# Side-chain swaps in a nanobody against a death-on-curing family toxin

The target was a type II toxin-antitoxin system death-on-curing family toxin from unclassified Candidatus Dependentiae.

Target sequence: MTKSIKFLQAKEILEIHKNIIETYGGALGIRSNHLFLSAIAQPEFKIQNKYVHKNIYLMTAAYLFHLIKNHPFVDGNKRTSVASALLFLTINKTKINITEKQLTELSLKTATTKITKEKIAAILKK

Starting nanobody, numbered sequentially along the chain: QVQLQESGGGLVQAGGSLTLSCAVSGLTNSNYITGWFRQAPGKEREFVAAISWSSGSTYYTDSVKGRFTISRDNAKNTVFLQMNSLKPEDTAVYYCAASEYGLPALVFKAKFYEYWGQGTQVTVSS

A model of the two together, with the target as the first chain:
Amino acid sequence: MTKSIKFLQAKEILEIHKNIIETYGGALGIRSNHLFLSAIAQPEFKIQNKYVHKNIYLMTAAYLFHLIKNHPFVDGNKRTSVASALLFLTINKTKINITEKQLTELSLKTATTKITKEKIAAILKK
Amino acid sequence: QVQLQESGGGLVQAGGSLTLSCAVSGLTNSNYITGWFRQAPGKEREFVAAISWSSGSTYYTDSVKGRFTISRDNAKNTVFLQMNSLKPEDTAVYYCAASEYGLPALVFKAKFYEYWGQGTQVTVSS
Repeated sequence: MTKSIKFLQAKEILEIHKNIIETYGGALGIRSNHLFLSAIAQPEFKIQNKYVHKNIYLMTAAYLFHLIKNHPFVDGNKRTSVASALLFLTINKTKINITEKQLTELSLKTATTKITKEKIAAILKK
Repeated sequence: QVQLQESGGGLVQAGGSLTLSCAVSGLTNSNYITGWFRQAPGKEREFVAAISWSSGSTYYTDSVKGRFTISRDNAKNTVFLQMNSLKPEDTAVYYCAASEYGLPALVFKAKFYEYWGQGTQVTVSS
């Protein structure tokens, strides 16, 4: 069974960021375009034609982790990462058992601790 | 199985009022968001309004603010869209939609919504 994974486009994530700033306040803008492009490339990254992130939960964790750690926006990095992760799951028809509130708490933990993408994926999968 | 069923569409004169209803069945928790989208002939489906079941927060596109009110009846699992001061440009098929996630930054994004009704026609004559 072969099923194409739908990845987020840069313009979709920028649209999400704009709406987050409009909704929650803060300064609109990209602090580092390079760090933004690097972060969003990670979920679909391949070595020898194989995804480095081997399942949808690891790819979701990659969106969350790299957008937070790279901190590419002036403001709203955690909220943008959560929204991007949820949109990615939704367009790939994948449900998670934790709430949006719990996902927000996970994003704070990702920003403030050494949690791994593997641990994030395990939390998403349960 | 989640099902959404719209009702209340019809023909109305400009300046008039109409109430749309969306009956929601099959959702097993109260942490979802319900929204209304509309699609006029030859145009893309556009966001109108949404309500979060968990927080009660409401969201509106700018063109309907002050004219439309979204509300819910928890006992009936029904969402309402009260449309006042209707204009010919409000003519469209109105769709009810639902998502299991209550994320304000994504309420405007049709791809965020997993479940859709069949639509109900609203026609506003001049």

All structures and outcomes described here were computed, not measured in an experiment.

## The CDR3 loop against the target helices

In round 1, the complex with leucine in place of binder Phe112 was predicted to be about as tight as the starting one. Both side chains only grazed target Leu87 and Thr90, which suggested that the aromatic ring added little there. The starting design remained the running best.

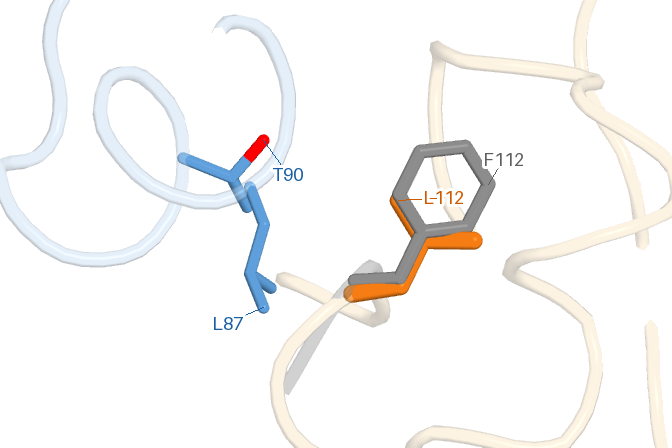
Leucine (orange) in place of binder Phe112 (gray), with target Leu87 and Thr90 (blue). Throughout, dashed lines are the polar contacts of just the one model drawn; a bond that most other predictions lack is treated as absent in the text.

In round 2, isoleucine in place of binder Leu103 seemed to leave predicted affinity where it was. Leucine had rested against target Ala83 and Glu100, whereas isoleucine met target Leu86 and Glu100. These equally sized hydrophobic residues apparently made comparable contacts, and the swap was not kept.

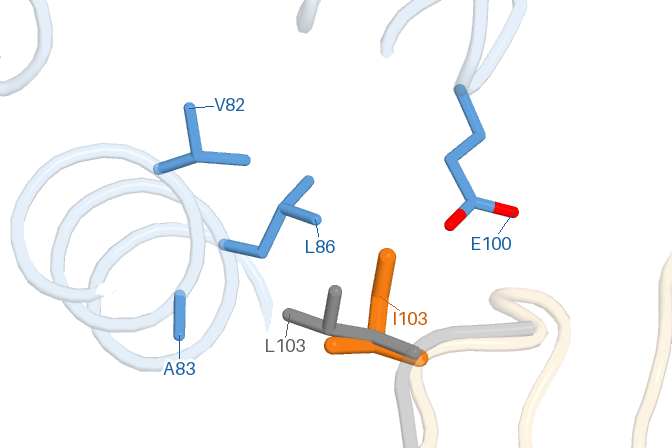
Isoleucine in place of binder Leu103, with target Val82, Ala83, Leu86 and Glu100.

When round 3 gave the binder tyrosine in place of Gly102, valine in place of Leu106, histidine in place of Lys111 and arginine in place of Tyr115, predicted binding fell sharply. Previously, Gly102 had brushed target Glu100, and Leu106 had lain against target Ile16 and Ala83. Lys111 had formed a salt bridge with target Glu12 and touched target Ile91, while Tyr115 had hydrogen-bonded to target Lys95. The variant could not be placed reliably on the target and was dropped, with no single swap identifiable as the cause.

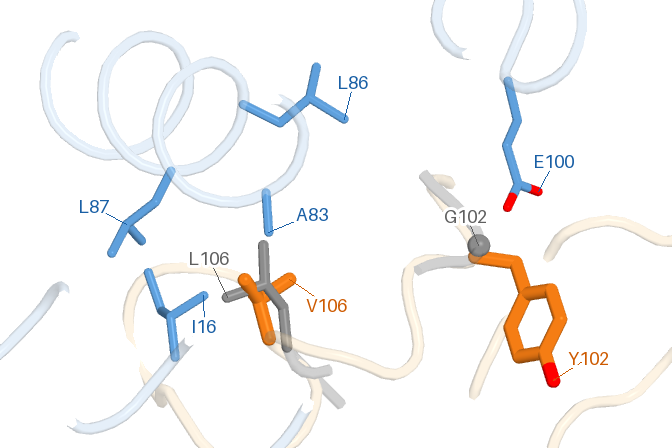
Valine in place of binder Leu106 and tyrosine in place of Gly102, with target Ile16, Ala83, Leu86, Leu87 and Glu100.

For the round 4 variant, with asparagine in place of binder Lys109, the prediction was better binding. Lysine's salt bridge with target Glu15 gave way to a light touch on target Leu87. Binder Leu106 also gained contact with that leucine, while binder Phe108 lost contact with target Glu15. Salt bridges compete with water, so the added hydrophobic packing may have been worth more. This variant became the running best.

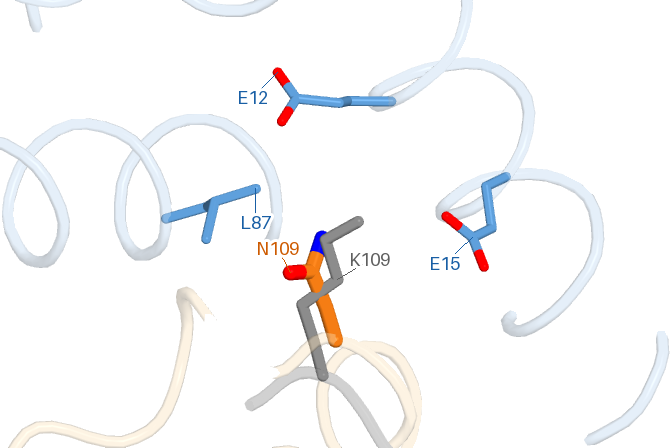
Asparagine in place of binder Lys109, with target Glu12, Glu15 and Leu87.

## Binder aromatics near target Leu86 and Thr90

In round 5, the complex bearing lysine in place of binder Tyr101 was modelled as looser than that of the running best. The tyrosine had leaned on target Leu86, but lysine scarcely reached target Glu100. Binder Tyr115 lost its hydrogen bond to target Lys95, although binder Lys111 gained packing against target Glu12. A flexible, charged chain was probably a poor substitute for a ring beside a nonpolar surface, and tyrosine stayed.

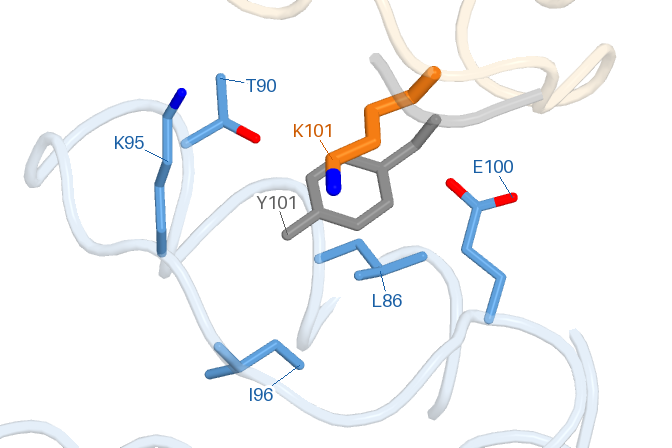
Lysine in place of binder Tyr101, with target Leu86, Thr90, Lys95, Ile96 and Glu100.

In round 6, tyrosine in place of binder Phe112 appeared to lower computed affinity. Either ring made only glancing contact with target Leu87 and Thr90, so the contacts did not explain the cost of the added hydroxyl. Phenylalanine was retained.

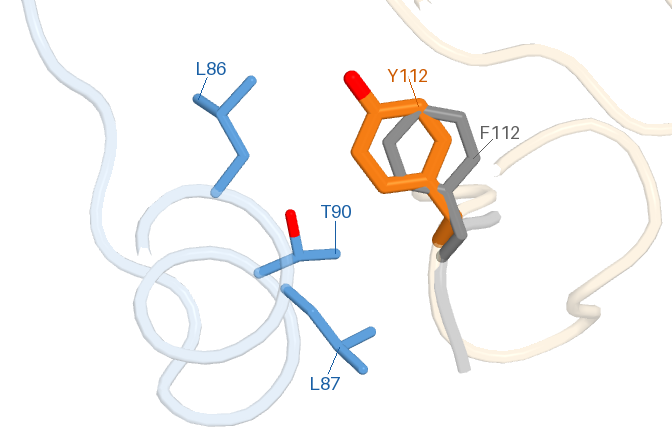
Tyrosine in place of binder Phe112, with target Leu86, Leu87 and Thr90.

## The hydrophobic surface around target Ala83

When round 7 gave the binder aspartate in place of Glu100, tyrosine in place of Leu103, leucine in place of Ala110 and alanine in place of Glu114, predicted binding went up. Asp100 preserved the salt bridge with target Lys95 and also packed against it. Where Leu103 had contacted target Ala83, Leu86 and Glu100, Tyr103 covered target Ile20, Val82, Ala83 and Leu86 and hydrogen-bonded to the backbone of target Arg79.

Binder position 110 made no steady contact before or after, and Ala114 largely gave up the glutamate's contact with target Thr90. Binder Leu106 lost its packing on target Leu87, and binder Tyr115 its hydrogen bond to target Lys95. Tyrosine's broader reach may have helped, but no swap was tested alone. All four were carried forward.

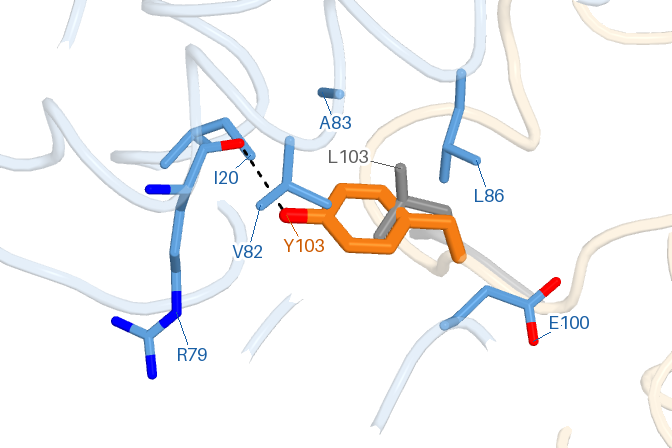
Tyrosine in place of binder Leu103, with target Ile20, Arg79, Val82, Ala83, Leu86 and Glu100.

In round 8, the complex with threonine in place of binder Leu106 was expected to be looser than that of the running best. Leucine had spanned target Ile16 and Ala83, whereas threonine hardly touched the alanine. The hydrogen bonds from binder Tyr101 and Tyr103 to the target backbone, at Ile96 and Arg79 respectively, disappeared, as did the salt bridge from binder Lys111 to target Glu12. Binder Pro104 gained contact with target Glu100, and binder Ala105 with target Thr23 and Tyr24. Threonine was probably too short and polar for this surface, and it was discarded.

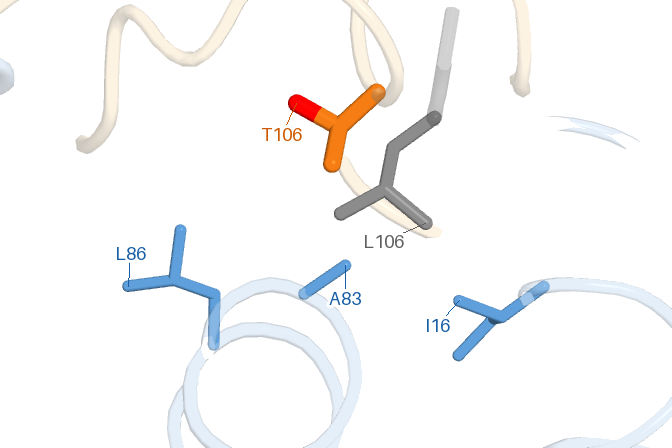
Threonine in place of binder Leu106, with target Ile16, Ala83 and Leu86.

In round 9, leucine in place of binder Ala105 seemed to leave predicted affinity higher. Alanine had rested on target Ile20, while leucine reached target Tyr24, Val82, Ala83 and Glu100, and its backbone hydrogen-bonded to that glutamate. The larger side chain plausibly filled hydrophobic space that a methyl group could not.

The nanobody also shifted on the target. Binder Tyr101 left target Leu86 and the Ile96 backbone for target Thr90 and Lys95, binder Pro104 settled against target Glu100, and binder Asp100 stopped packing against target Lys95. This design became the running best.

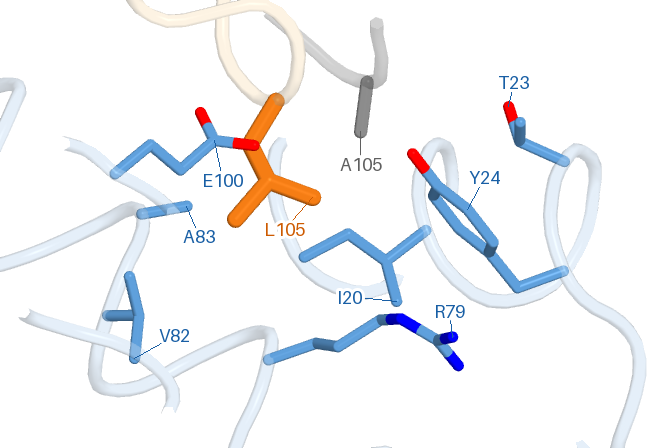
Leucine in place of binder Ala105, with target Ile20, Thr23, Tyr24, Arg79, Val82, Ala83 and Glu100.

With proline in place of binder Leu105 in round 10, modelled binding went down. Proline contacted target Ile20 and Tyr24 but not Val82, Ala83 or Glu100, and the backbone hydrogen bond was gone. Binder Asp100 and Tyr101 regained their earlier contacts, while binder Leu106 lost target Leu86. Proline has a short reach and no backbone amide hydrogen, either of which may have mattered. Leucine stayed.

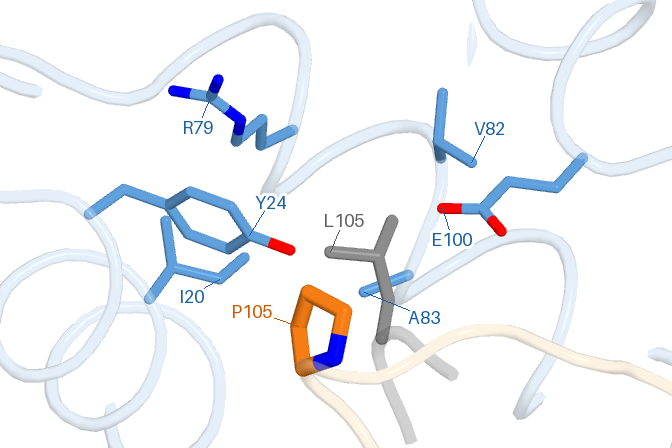
Proline in place of binder Leu105, with target Ile20, Tyr24, Arg79, Val82, Ala83 and Glu100.

## Around target Thr90, Lys95 and Glu100

For the round 11 variant, with tyrosine in place of binder Phe112, the prediction was about the same binding as the running best. Both rings again skimmed target Leu87 and Thr90. Binder Leu105 gained contact with target Ile20, while binder Pro104 lost target Glu100. The swap was not kept, but the contrast with round 6 suggested that its effect depended on the surrounding design.

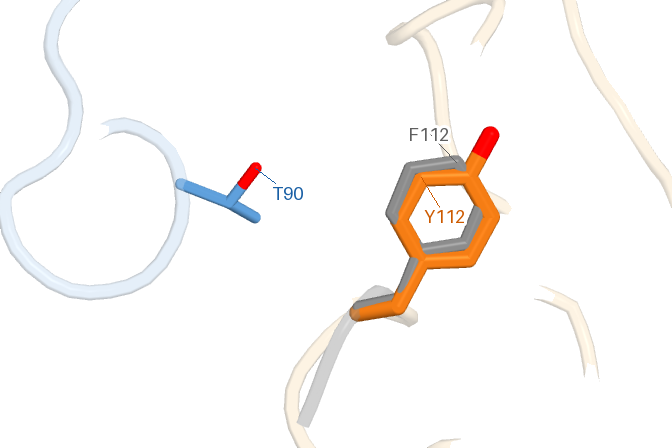
Tyrosine in place of binder Phe112, with target Thr90.

In round 12, the complex bearing asparagine in place of binder Asp100 was predicted to be far looser than that of the running best. Both residues had only marginal contact with target Lys95, so the contacts did not account for the loss. The swap removed a negative charge with little change in size, which hinted at a role for longer-range attraction or loop conformation. Aspartate was retained.

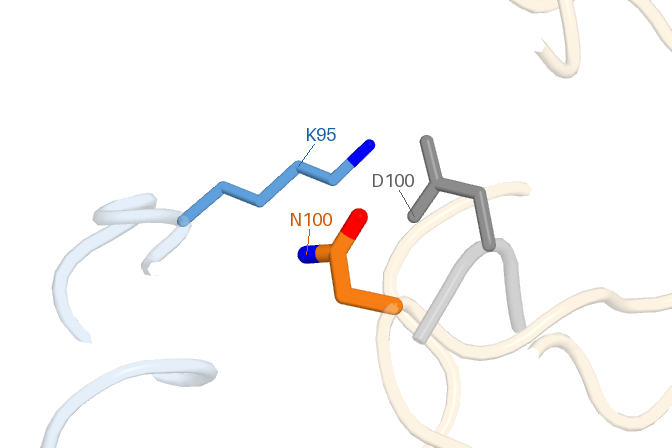
Asparagine in place of binder Asp100, with target Lys95.

In round 13, leucine in place of binder Pro104 appeared to leave computed affinity about level. Proline's packing against target Glu100 was replaced by a hydrogen bond from the leucine backbone, and binder Tyr103 gained contact with the same glutamate. These changes may have offset the loss of proline's contact and rigidity. The running best was unchanged.

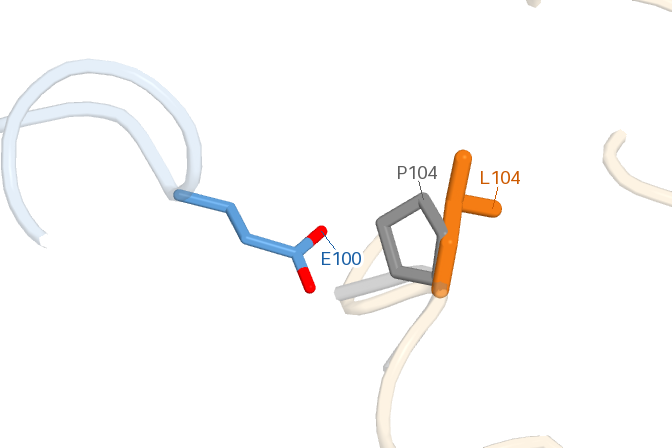
Leucine in place of binder Pro104, with target Glu100.

## Along the target helix from Val82 to Thr90

When round 14 gave the binder lysine in place of Asn29, histidine in place of Tyr103, phenylalanine in place of Leu105 and aspartate in place of Asn109, predicted binding dropped steeply. Asn29, in CDR1, had grazed target Lys95, while Tyr103 and Asn109 had rested on target Leu86 and Leu87, respectively. Leu105 had engaged target Tyr24, Val82, Ala83 and Glu100. No dependable arrangement emerged for the variant, so crowding, altered charge and lost packing could not be told apart as causes. None of the swaps was kept.

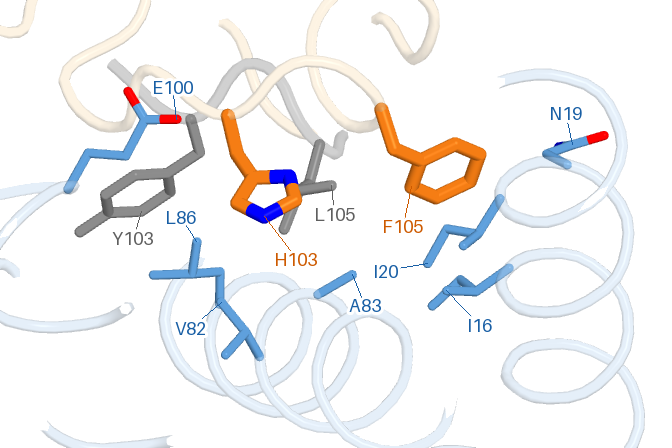
Phenylalanine in place of binder Leu105 and histidine in place of Tyr103, with target Ile16, Asn19, Ile20, Val82, Ala83, Leu86 and Glu100.

For the round 15 variant, with asparagine in place of binder Phe112, the prediction was worse binding. Asparagine kept the faint contact with target Thr90 but not that with target Leu87, while binder Leu105 gained contact with target Arg79. Since leucine had been tolerated and tyrosine only in one setting, position 112 may have preferred a bulky, nonpolar residue, although the contacts offered little evidence. Phenylalanine stayed.

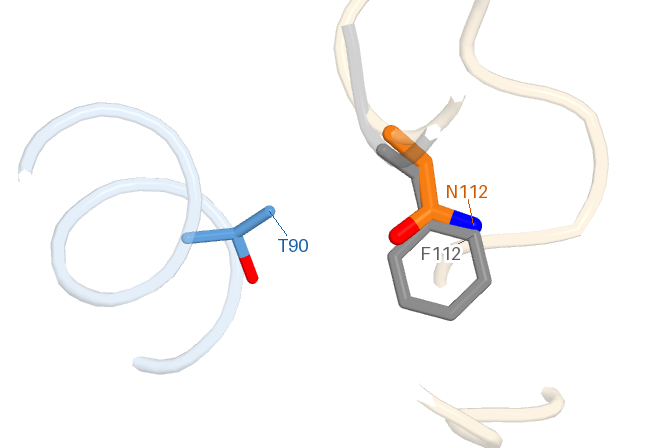
Asparagine in place of binder Phe112, with target Thr90.

In round 16, the complex with methionine in place of binder Leu106 was modelled as much looser than that of the running best. Both residues lay against target Ala83, Leu86 and Leu87. Binder Tyr101 moved from target Thr90 and Lys95 to target Ile96, hydrogen-bonding to its backbone, and binder Asn109 lost target Leu87. These changes did not clearly explain so large a loss, though leucine's branched shape may have fitted better than a flexible, unbranched chain. The swap was dropped.

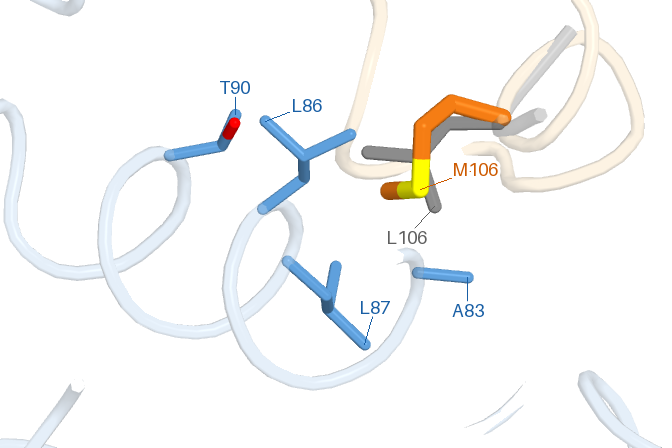
Methionine in place of binder Leu106, with target Ala83, Leu86, Leu87 and Thr90.

## The interface as a whole

The best design overall came from round 9 and was predicted to bind far better than the start, through a confidently modelled interface. Its new residues were Asp100, Tyr103, Leu105, Asn109, Leu110 and Ala114.

Final nanobody: QVQLQESGGGLVQAGGSLTLSCAVSGLTNSNYITGWFRQAPGKEREFVAAISWSSGSTYYTDSVKGRFTISRDNAKNTVFLQMNSLKPEDTAVYYCAASDYGYPLLVFNLKFYAYWGQGTQVTVSS

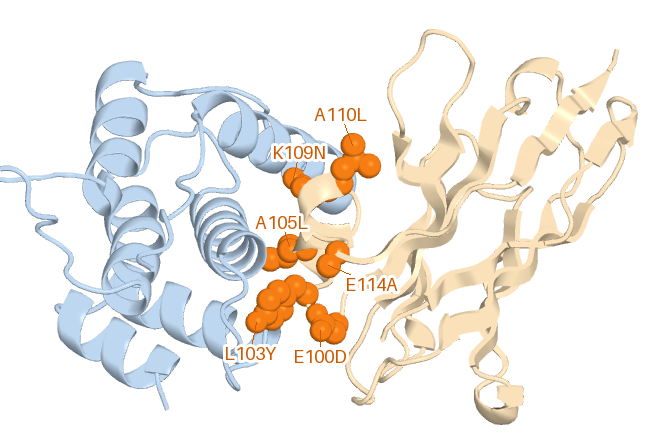
The final complex, with the target in pale blue, the binder in pale orange and side chains that differ from the start as orange spheres.

The predictions favored a CDR3 that laid hydrophobic side chains across the target helices. Binder Leu105 covered target Tyr24, Val82 and Ala83 and made a backbone hydrogen bond to target Glu100, while binder Leu106 covered target Ala83, Leu86 and Leu87. Aromatic residues surrounded them: binder Tyr103 met target Leu86, binder Phe108 met target Asn19, and binder Tyr101 lay on target Thr90 and Lys95 with a hydrogen bond to the backbone of target Thr94. Binder Lys111 paired with target Glu12, although it was never changed alone.

Elsewhere in the binder, the predictions favored an acidic residue at 100, asparagine over lysine at 109 and a bulky nonpolar residue at 112, and they accepted proline or leucine at 104. They disfavored removing the charge at 100, lysine at 101, the shorter alanine or proline at 105, and exchanging the leucine at 106 for threonine or even the similarly hydrophobic methionine.